Engineer: The target is a bacterial STAS domain-containing protein: MKTQFKKVGDTIVVSMDGKLDFETQLPLREDLNRLINKTKSDSTPKKIIFNLENLDFVGSSGISSFVQTLKEFSNNASTKPRYCNVKSEFRRVMKAFEETEIFEFYDNEDRARKSFDQ

The starting binder is a nanobody: QVQLVESGGGLVQAGGSLRLSCAASGISQDVIMWAWYRQDPGKQRALVARINIGGRTKYDDSVKGRFTISRDNAKNTVHLQMNSLKPEDTAVYYCNAFFLSDLKDYWGQGTQVTVSS

Co-folded model of the target and the binder:
Amino acid sequence: MKTQFKKVGDTIVVSMDGKLDFETQLPLREDLNRLINKTKSDSTPKKIIFNLENLDFVGSSGISSFVQTLKEFSNNASTKPRYCNVKSEFRRVMKAFEETEIFEFYDNEDRARKSFDQ
Amino acid sequence: QVQLVESGGGLVQAGGSLRLSCAASGISQDVIMWAWYRQDPGKQRALVARINIGGRTKYDDSVKGRFTISRDNAKNTVHLQMNSLKPEDTAVYYCNAFFLSDLKDYWGQGTQVTVSS
């Protein structure tokens, strides 16, 4: 799994591409911790979009750890992150682990970006 | 192989209560979402209530304040407490479980609830 960070205007788009398992999700936690620390500075964009279009789970291994990592990021983010292009089965998994409504889903990246204007 | 068995349905007068139960057999303690659906003749199944692994619930507007969904992870069961029942609550009720291990839904066979005037 490869994670890419792209600045688009005042927003950082985090794309996660490839196969997720227990081992490939571990670097993600470190990358997101670094991102959250950077967003505490005034010069770094605070709007985050996760684009999961090309993310595949290989079996059930690592799913709960992956979702927990995203929950921790969302709880620590100064501006609520947006999620786009999430396959329906992954959306159901993410919802199954919510204790509060912390995941906001949008059909595509453009819809997610526009949601910050409201 | 996973099997879901509902119980607790039946005939009750309006204003009464019923408690539906559903138990999963097989193995998995990986039910990450339980739900109850209802089906009226000639219609598609409709969500009544759901509860996720962390206990977060969602209810159809027509049952809010009257029905309570709960889960017992130790017994691998889900319950629907149905209070202040109305004739329009008459339907076949199905339990549904979403399993993490295979990311599939499983369905019970349904239990009839009939509320008389």

Where does it sit?

Analyst: The site combines target helix residues I63, S64, R92, V93, A96 and F97 with loop residues, including F57 and the acidic stretch E98 to E101. Numbering is sequential along each chain, not by an antibody scheme. All structures and outcomes here are computed, and none is measured.

Engineer: Each step edits the nanobody's best version so far, the working design. Before I order I32N+D105R, does it hurt binding?

Analyst: Yes, binding is predicted to suffer, so we drop it. Binder I32 in CDR1 lies against target V93, A96 and F97, while D105 in CDR3 forms a salt bridge with target R92. The variant has no reliable placement. Polarity on a greasy patch and facing positive charges are both plausible causes.

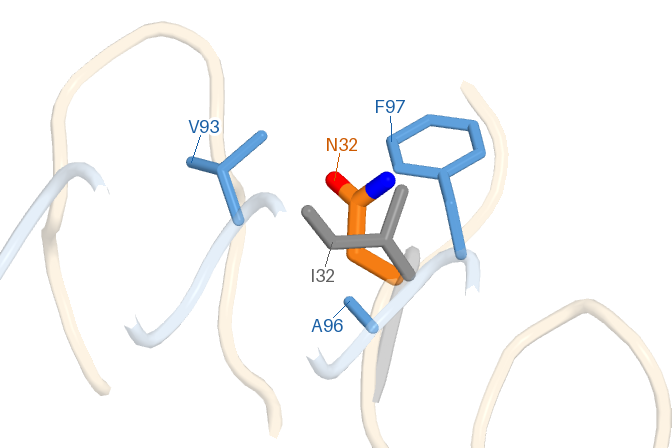
I32N, overlaid on the earlier pose, near target V93, A96 and F97, with the old side chain gray, the new orange and target residues blue. Throughout, dashed lines are the polar contacts of just the one model drawn; only those that persist from model to model count as bonds in the text.

Engineer: Would you expect I32L+G54A to destabilise the complex?

Analyst: No, it is predicted to stabilise it, and becomes the working design. Binder L32 keeps the same hydrophobic partners. In CDR2, G54 only grazes target A96, whereas alanine rests against target E99. Binder L100 also reaches target S60, though R56 loses its salt bridge to target E101. Either edit could supply the gain.

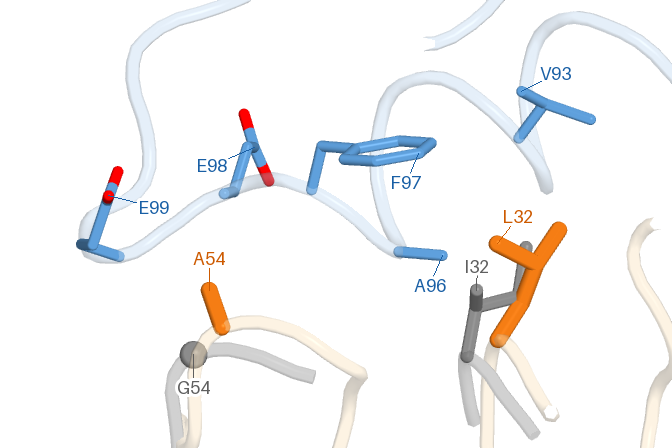
I32L+G54A beside target V93, A96, F97 and E99.

Engineer: Would N52T+S101Q raise or lower binding?

Analyst: Raise it, the prediction says, so both edits carry forward. In CDR2, threonine gives up asparagine's hydrogen bonds to the backbone of target K95, A96 and E98, but still touches A96. The backbone bond to A96 shifts from binder I53 to A54, suggesting that the loop reseats. Binder Q101 in CDR3 merely brushes target S60.

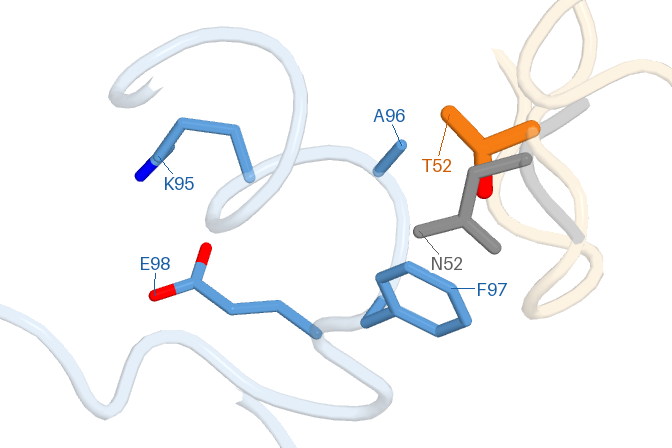
N52T beside target K95, A96, F97 and E98.

Engineer: Does S28G+D30I hurt binding?

Analyst: No, it is predicted to be essentially neutral, and the working design stands. Neither CDR1 position holds a steady target contact before or after.

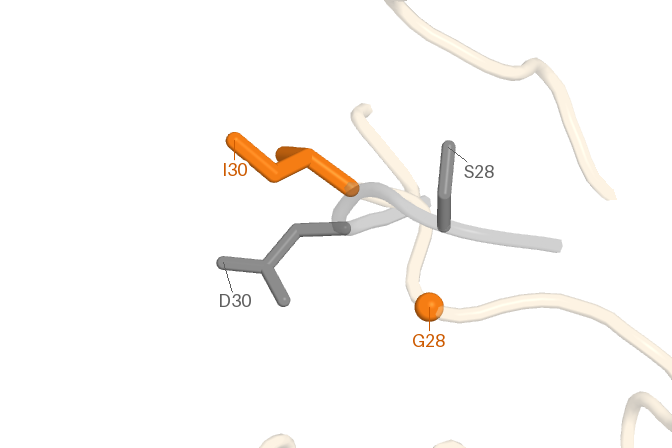
S28G+D30I, with no target residue close enough to draw.

Engineer: Would A54I+F98Y destabilise the complex?

Analyst: Yes, the model expects so, and we drop it. Binder I54 touches target F97, E98 and E99 but loses alanine's backbone bond to A96, and binder R56 loses its salt bridge to target E98. Binder residue 98 in CDR3 leans on target R92 either way. Crowding at 54 is a reasonable guess.

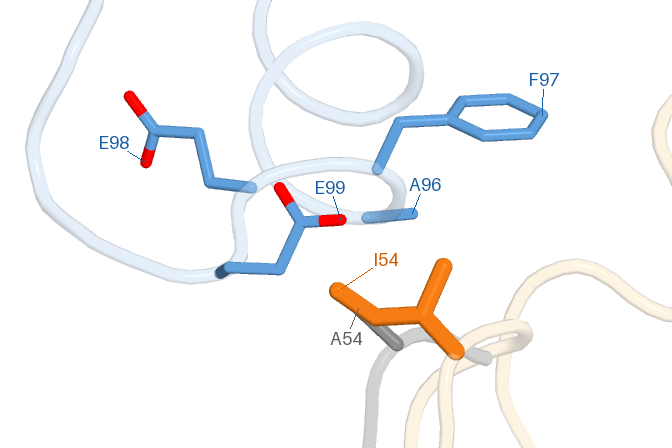
A54I beside target A96, F97, E98 and E99.

Engineer: Which way would L32F+I53L move binding?

Analyst: Sharply down in the prediction, so it is discarded. Binder L32 covers target V93 and F97, and I53 covers target A96 and F97. The variant finds no dependable pose. Both replacements are hydrophobic, so shape may matter here.

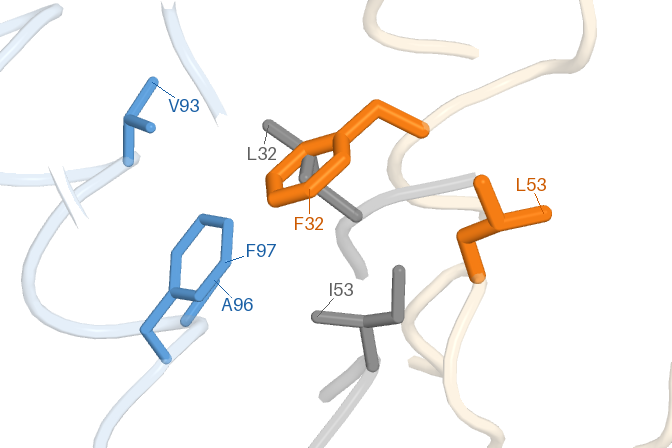
L32F+I53L beside target V93, A96 and F97.

Engineer: Before I order F98L+L103F, does binding suffer?

Analyst: No, predicted binding is about level, and we keep the working design. Binder L98 nearly loses phenylalanine's contact with target R92, while F103 in CDR3 turns glancing contacts into packing against target E89, R92 and V93. Binder L100 gains target V93 and F97, but D105 loses its salt bridge. Gains and losses may cancel.

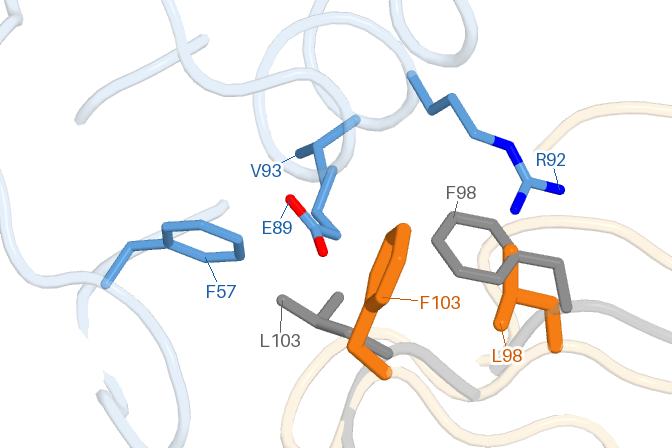
F98L+L103F near target F57, E89, R92 and V93.

Engineer: Would I53E+L103S destabilise the complex?

Analyst: Yes, severely in the model, so we drop it. No trustworthy pose emerges. Binder L103 only skims target E89 and V93, so I suspect I53E more: it puts a charge against target A96 and F97, near an acidic loop.

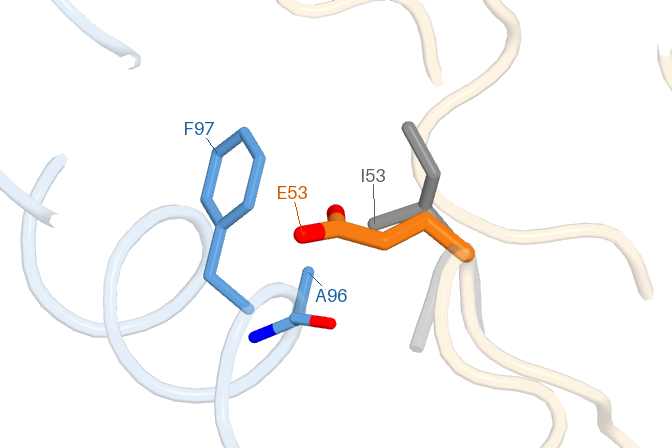
I53E, overlaid on the earlier pose, near target A96 and F97.

Engineer: Would A54G+D105R raise or lower binding?

Analyst: Lower it greatly, by prediction, and it is rejected. The binder's placement becomes uncertain. Glycine removes the methyl group lying against target F97 and E99, and arginine again replaces the acidic partner of target R92. Either could contribute.

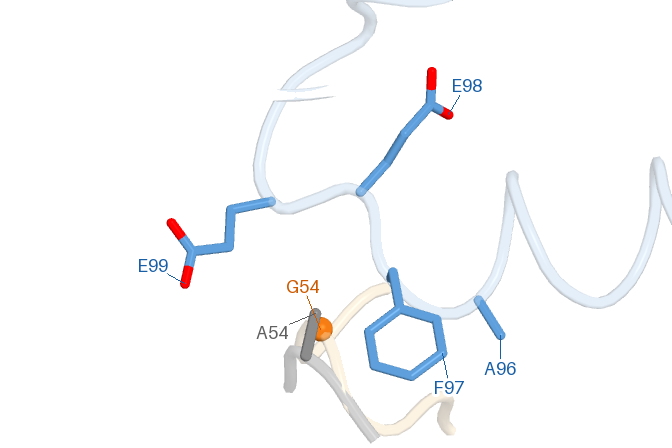
A54G beside target A96, F97, E98 and E99.

Engineer: Does F98L+L100E hurt binding?

Analyst: Yes, predicted binding suffers badly, with no convincing pose, so we drop it. Binder F98 rests on target R92, and L100 in CDR3 on target S60 and I63. Since F98L is tolerated alongside L103F, a charge beside target I63 is the likelier problem.

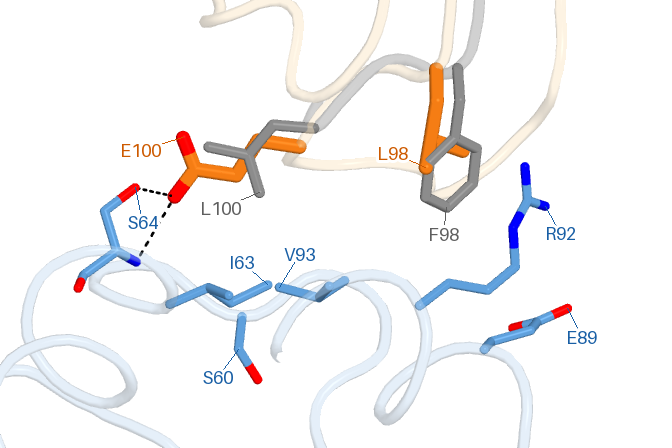
F98L+L100E near target S60, I63, R92 and V93.

Engineer: Would you expect I53F+A54S to destabilise the complex?

Analyst: Yes, it is computed to be less stable and isn't kept. Binder F53 retains target A96 and F97 and adds a backbone bond to A96. Binder S54 gains a hydrogen bond to the target E98 backbone but leaves F97. Extra hydrogen bonds don't guarantee improvement, and the contacts leave the cause unclear.

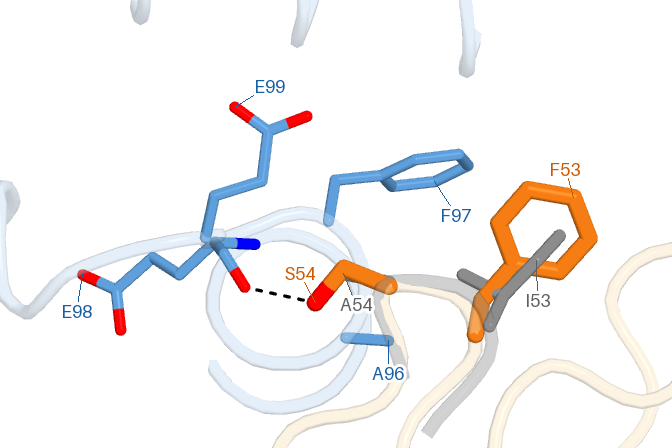
I53F+A54S beside target A96, F97, E98 and E99.

Engineer: Which way would I53L+R56G move binding?

Analyst: Far down, in the model, so it is discarded. Binder L53 keeps target F97 and trades packing on A96 for a backbone bond. Glycine at 56 in CDR2 loses arginine's salt bridge to target E98 and its packing on E99. That may be costly, though I53L also appears in an earlier steep decline.

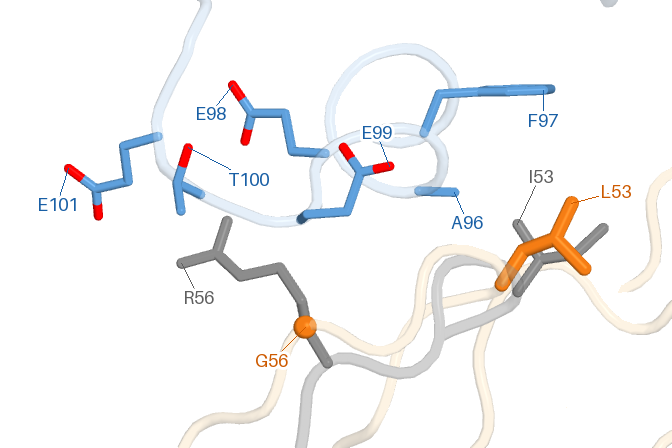
I53L+R56G near target A96, F97, E98 and E99.

Engineer: Before I order T52S+D105G, does it hurt binding?

Analyst: Yes, a large loss is predicted, so we drop it. Binder S52 swaps threonine's packing on target A96 for a hydrogen bond to its backbone. Binder G105 loses the salt bridge to target R92, which probably matters, though the serine may share the blame.

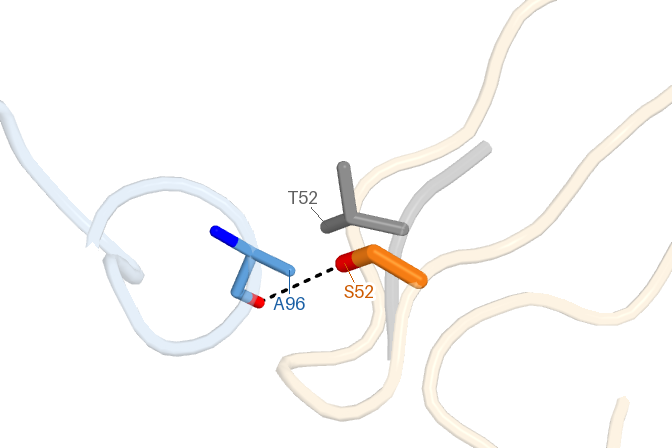
T52S beside target A96.

Engineer: Would M33E+F99L destabilise the complex?

Analyst: No, it is predicted to stabilise it, and becomes the working design. Binder M33 in CDR1 hardly reaches target R92, whereas glutamate lies against it and forms a salt bridge. Binder residue 99 in CDR3 has no steady contact either way. The new charge pair is the likely explanation, but it isn't tested alone.

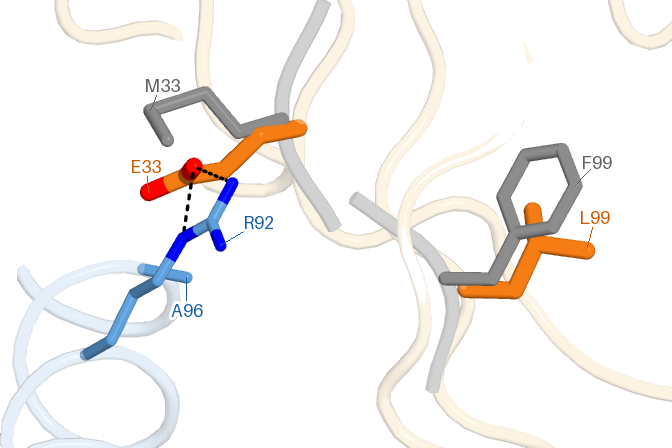
M33E+F99L near target R92 and A96.

Engineer: Would I53V+L100A raise or lower binding?

Analyst: Neither, most likely: the prediction is about level, and the working design stays. Binder V53, branched like isoleucine, keeps target A96 and F97. Binder A100 retains only faint contact with target I63, while D30 gains a hydrogen bond to target S64. Smaller nonpolar residues seem tolerable at both positions.

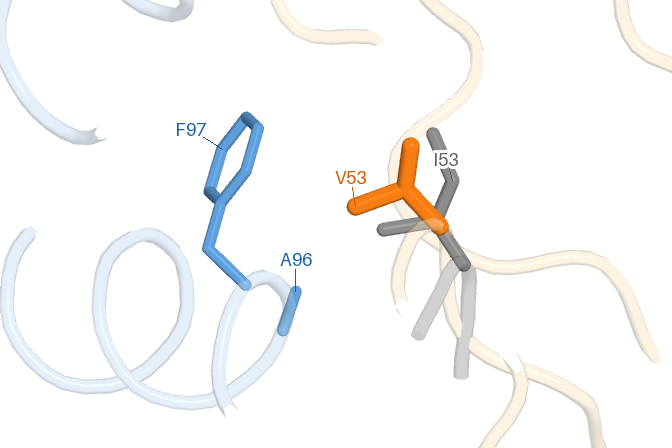
I53V beside target A96 and F97.

Engineer: Does I53Y+R56N hurt binding?

Analyst: Yes, predicted binding falls, so we drop it. Binder Y53 keeps target F97 but exchanges packing on A96 for a backbone bond. Binder N56 hydrogen-bonds to the backbone of target E98 and E99, replacing arginine's salt bridges to E98 and E101. Neutral bonds may be a poor substitute beside this acidic loop.

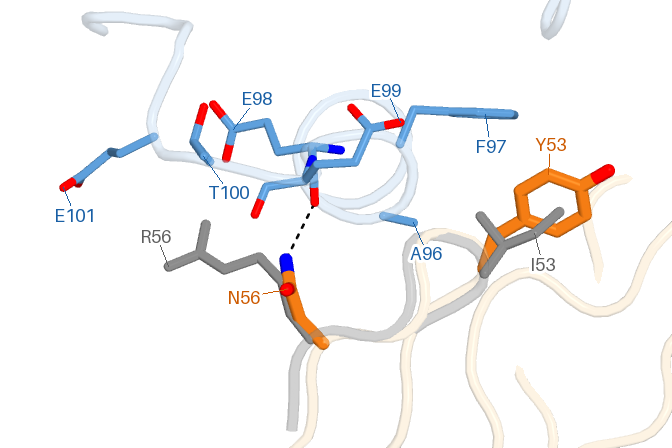
I53Y+R56N near target A96, F97, E98, E99 and E101.

Engineer: Would A54K+R56I destabilise the complex?

Analyst: Yes, the model expects so, and it isn't kept. Binder K54 forms a salt bridge with target E99 but approaches the like-charged target K71 and loses the backbone bond to A96. Binder I56 touches target E99 without arginine's salt bridges. Moving the positive charge apparently doesn't compensate.

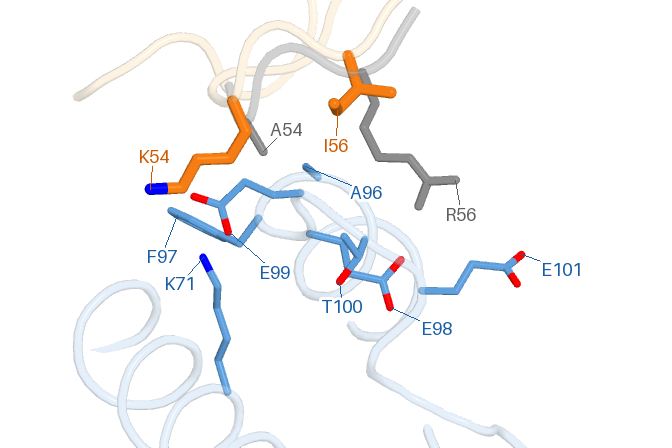
A54K+R56I near target K71, A96, E98, E99 and E101.

Engineer: Which design comes out best overall?

Analyst: The one carrying I32L+M33E+N52T+G54A+F99L+S101Q: QVQLVESGGGLVQAGGSLRLSCAASGISQDVLEWAWYRQDPGKQRALVARITIAGRTKYDDSVKGRFTISRDNAKNTVHLQMNSLKPEDTAVYYCNAFLLQDLKDYWGQGTQVTVSS

Its predicted binding is far better than the start's, with moderate confidence in the modelled interface.

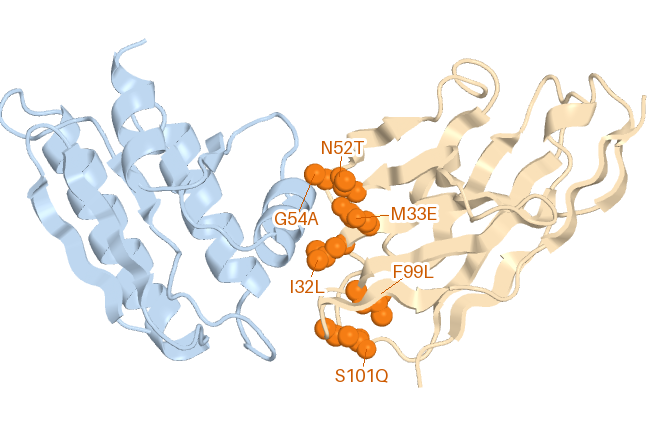
The final complex, with the target pale blue, the binder pale orange and side chains changed from the start as orange spheres.

Engineer: So what does this target want from a binder?

Analyst: The predictions favor aliphatic cover for target V93, A96 and F97: leucine at binder 32 and isoleucine or valine at 53. Threonine at binder 52 and alanine at 54 hold CDR2 against the target A96 backbone. Charges should complement the site, with binder E33 and D105 at target R92, and binder R56 at target E98 and E101. Binder F98 adds packing on target R92 and V93, while binder 100, beside target I63, suits a nonpolar residue.

The predictions disfavor polar or aromatic residues at binder 32, leucine, aromatics or glutamate at 53, replacing A54, R56 or D105, and an acid at 100. Because the edits come in pairs, each single-position preference remains an inference.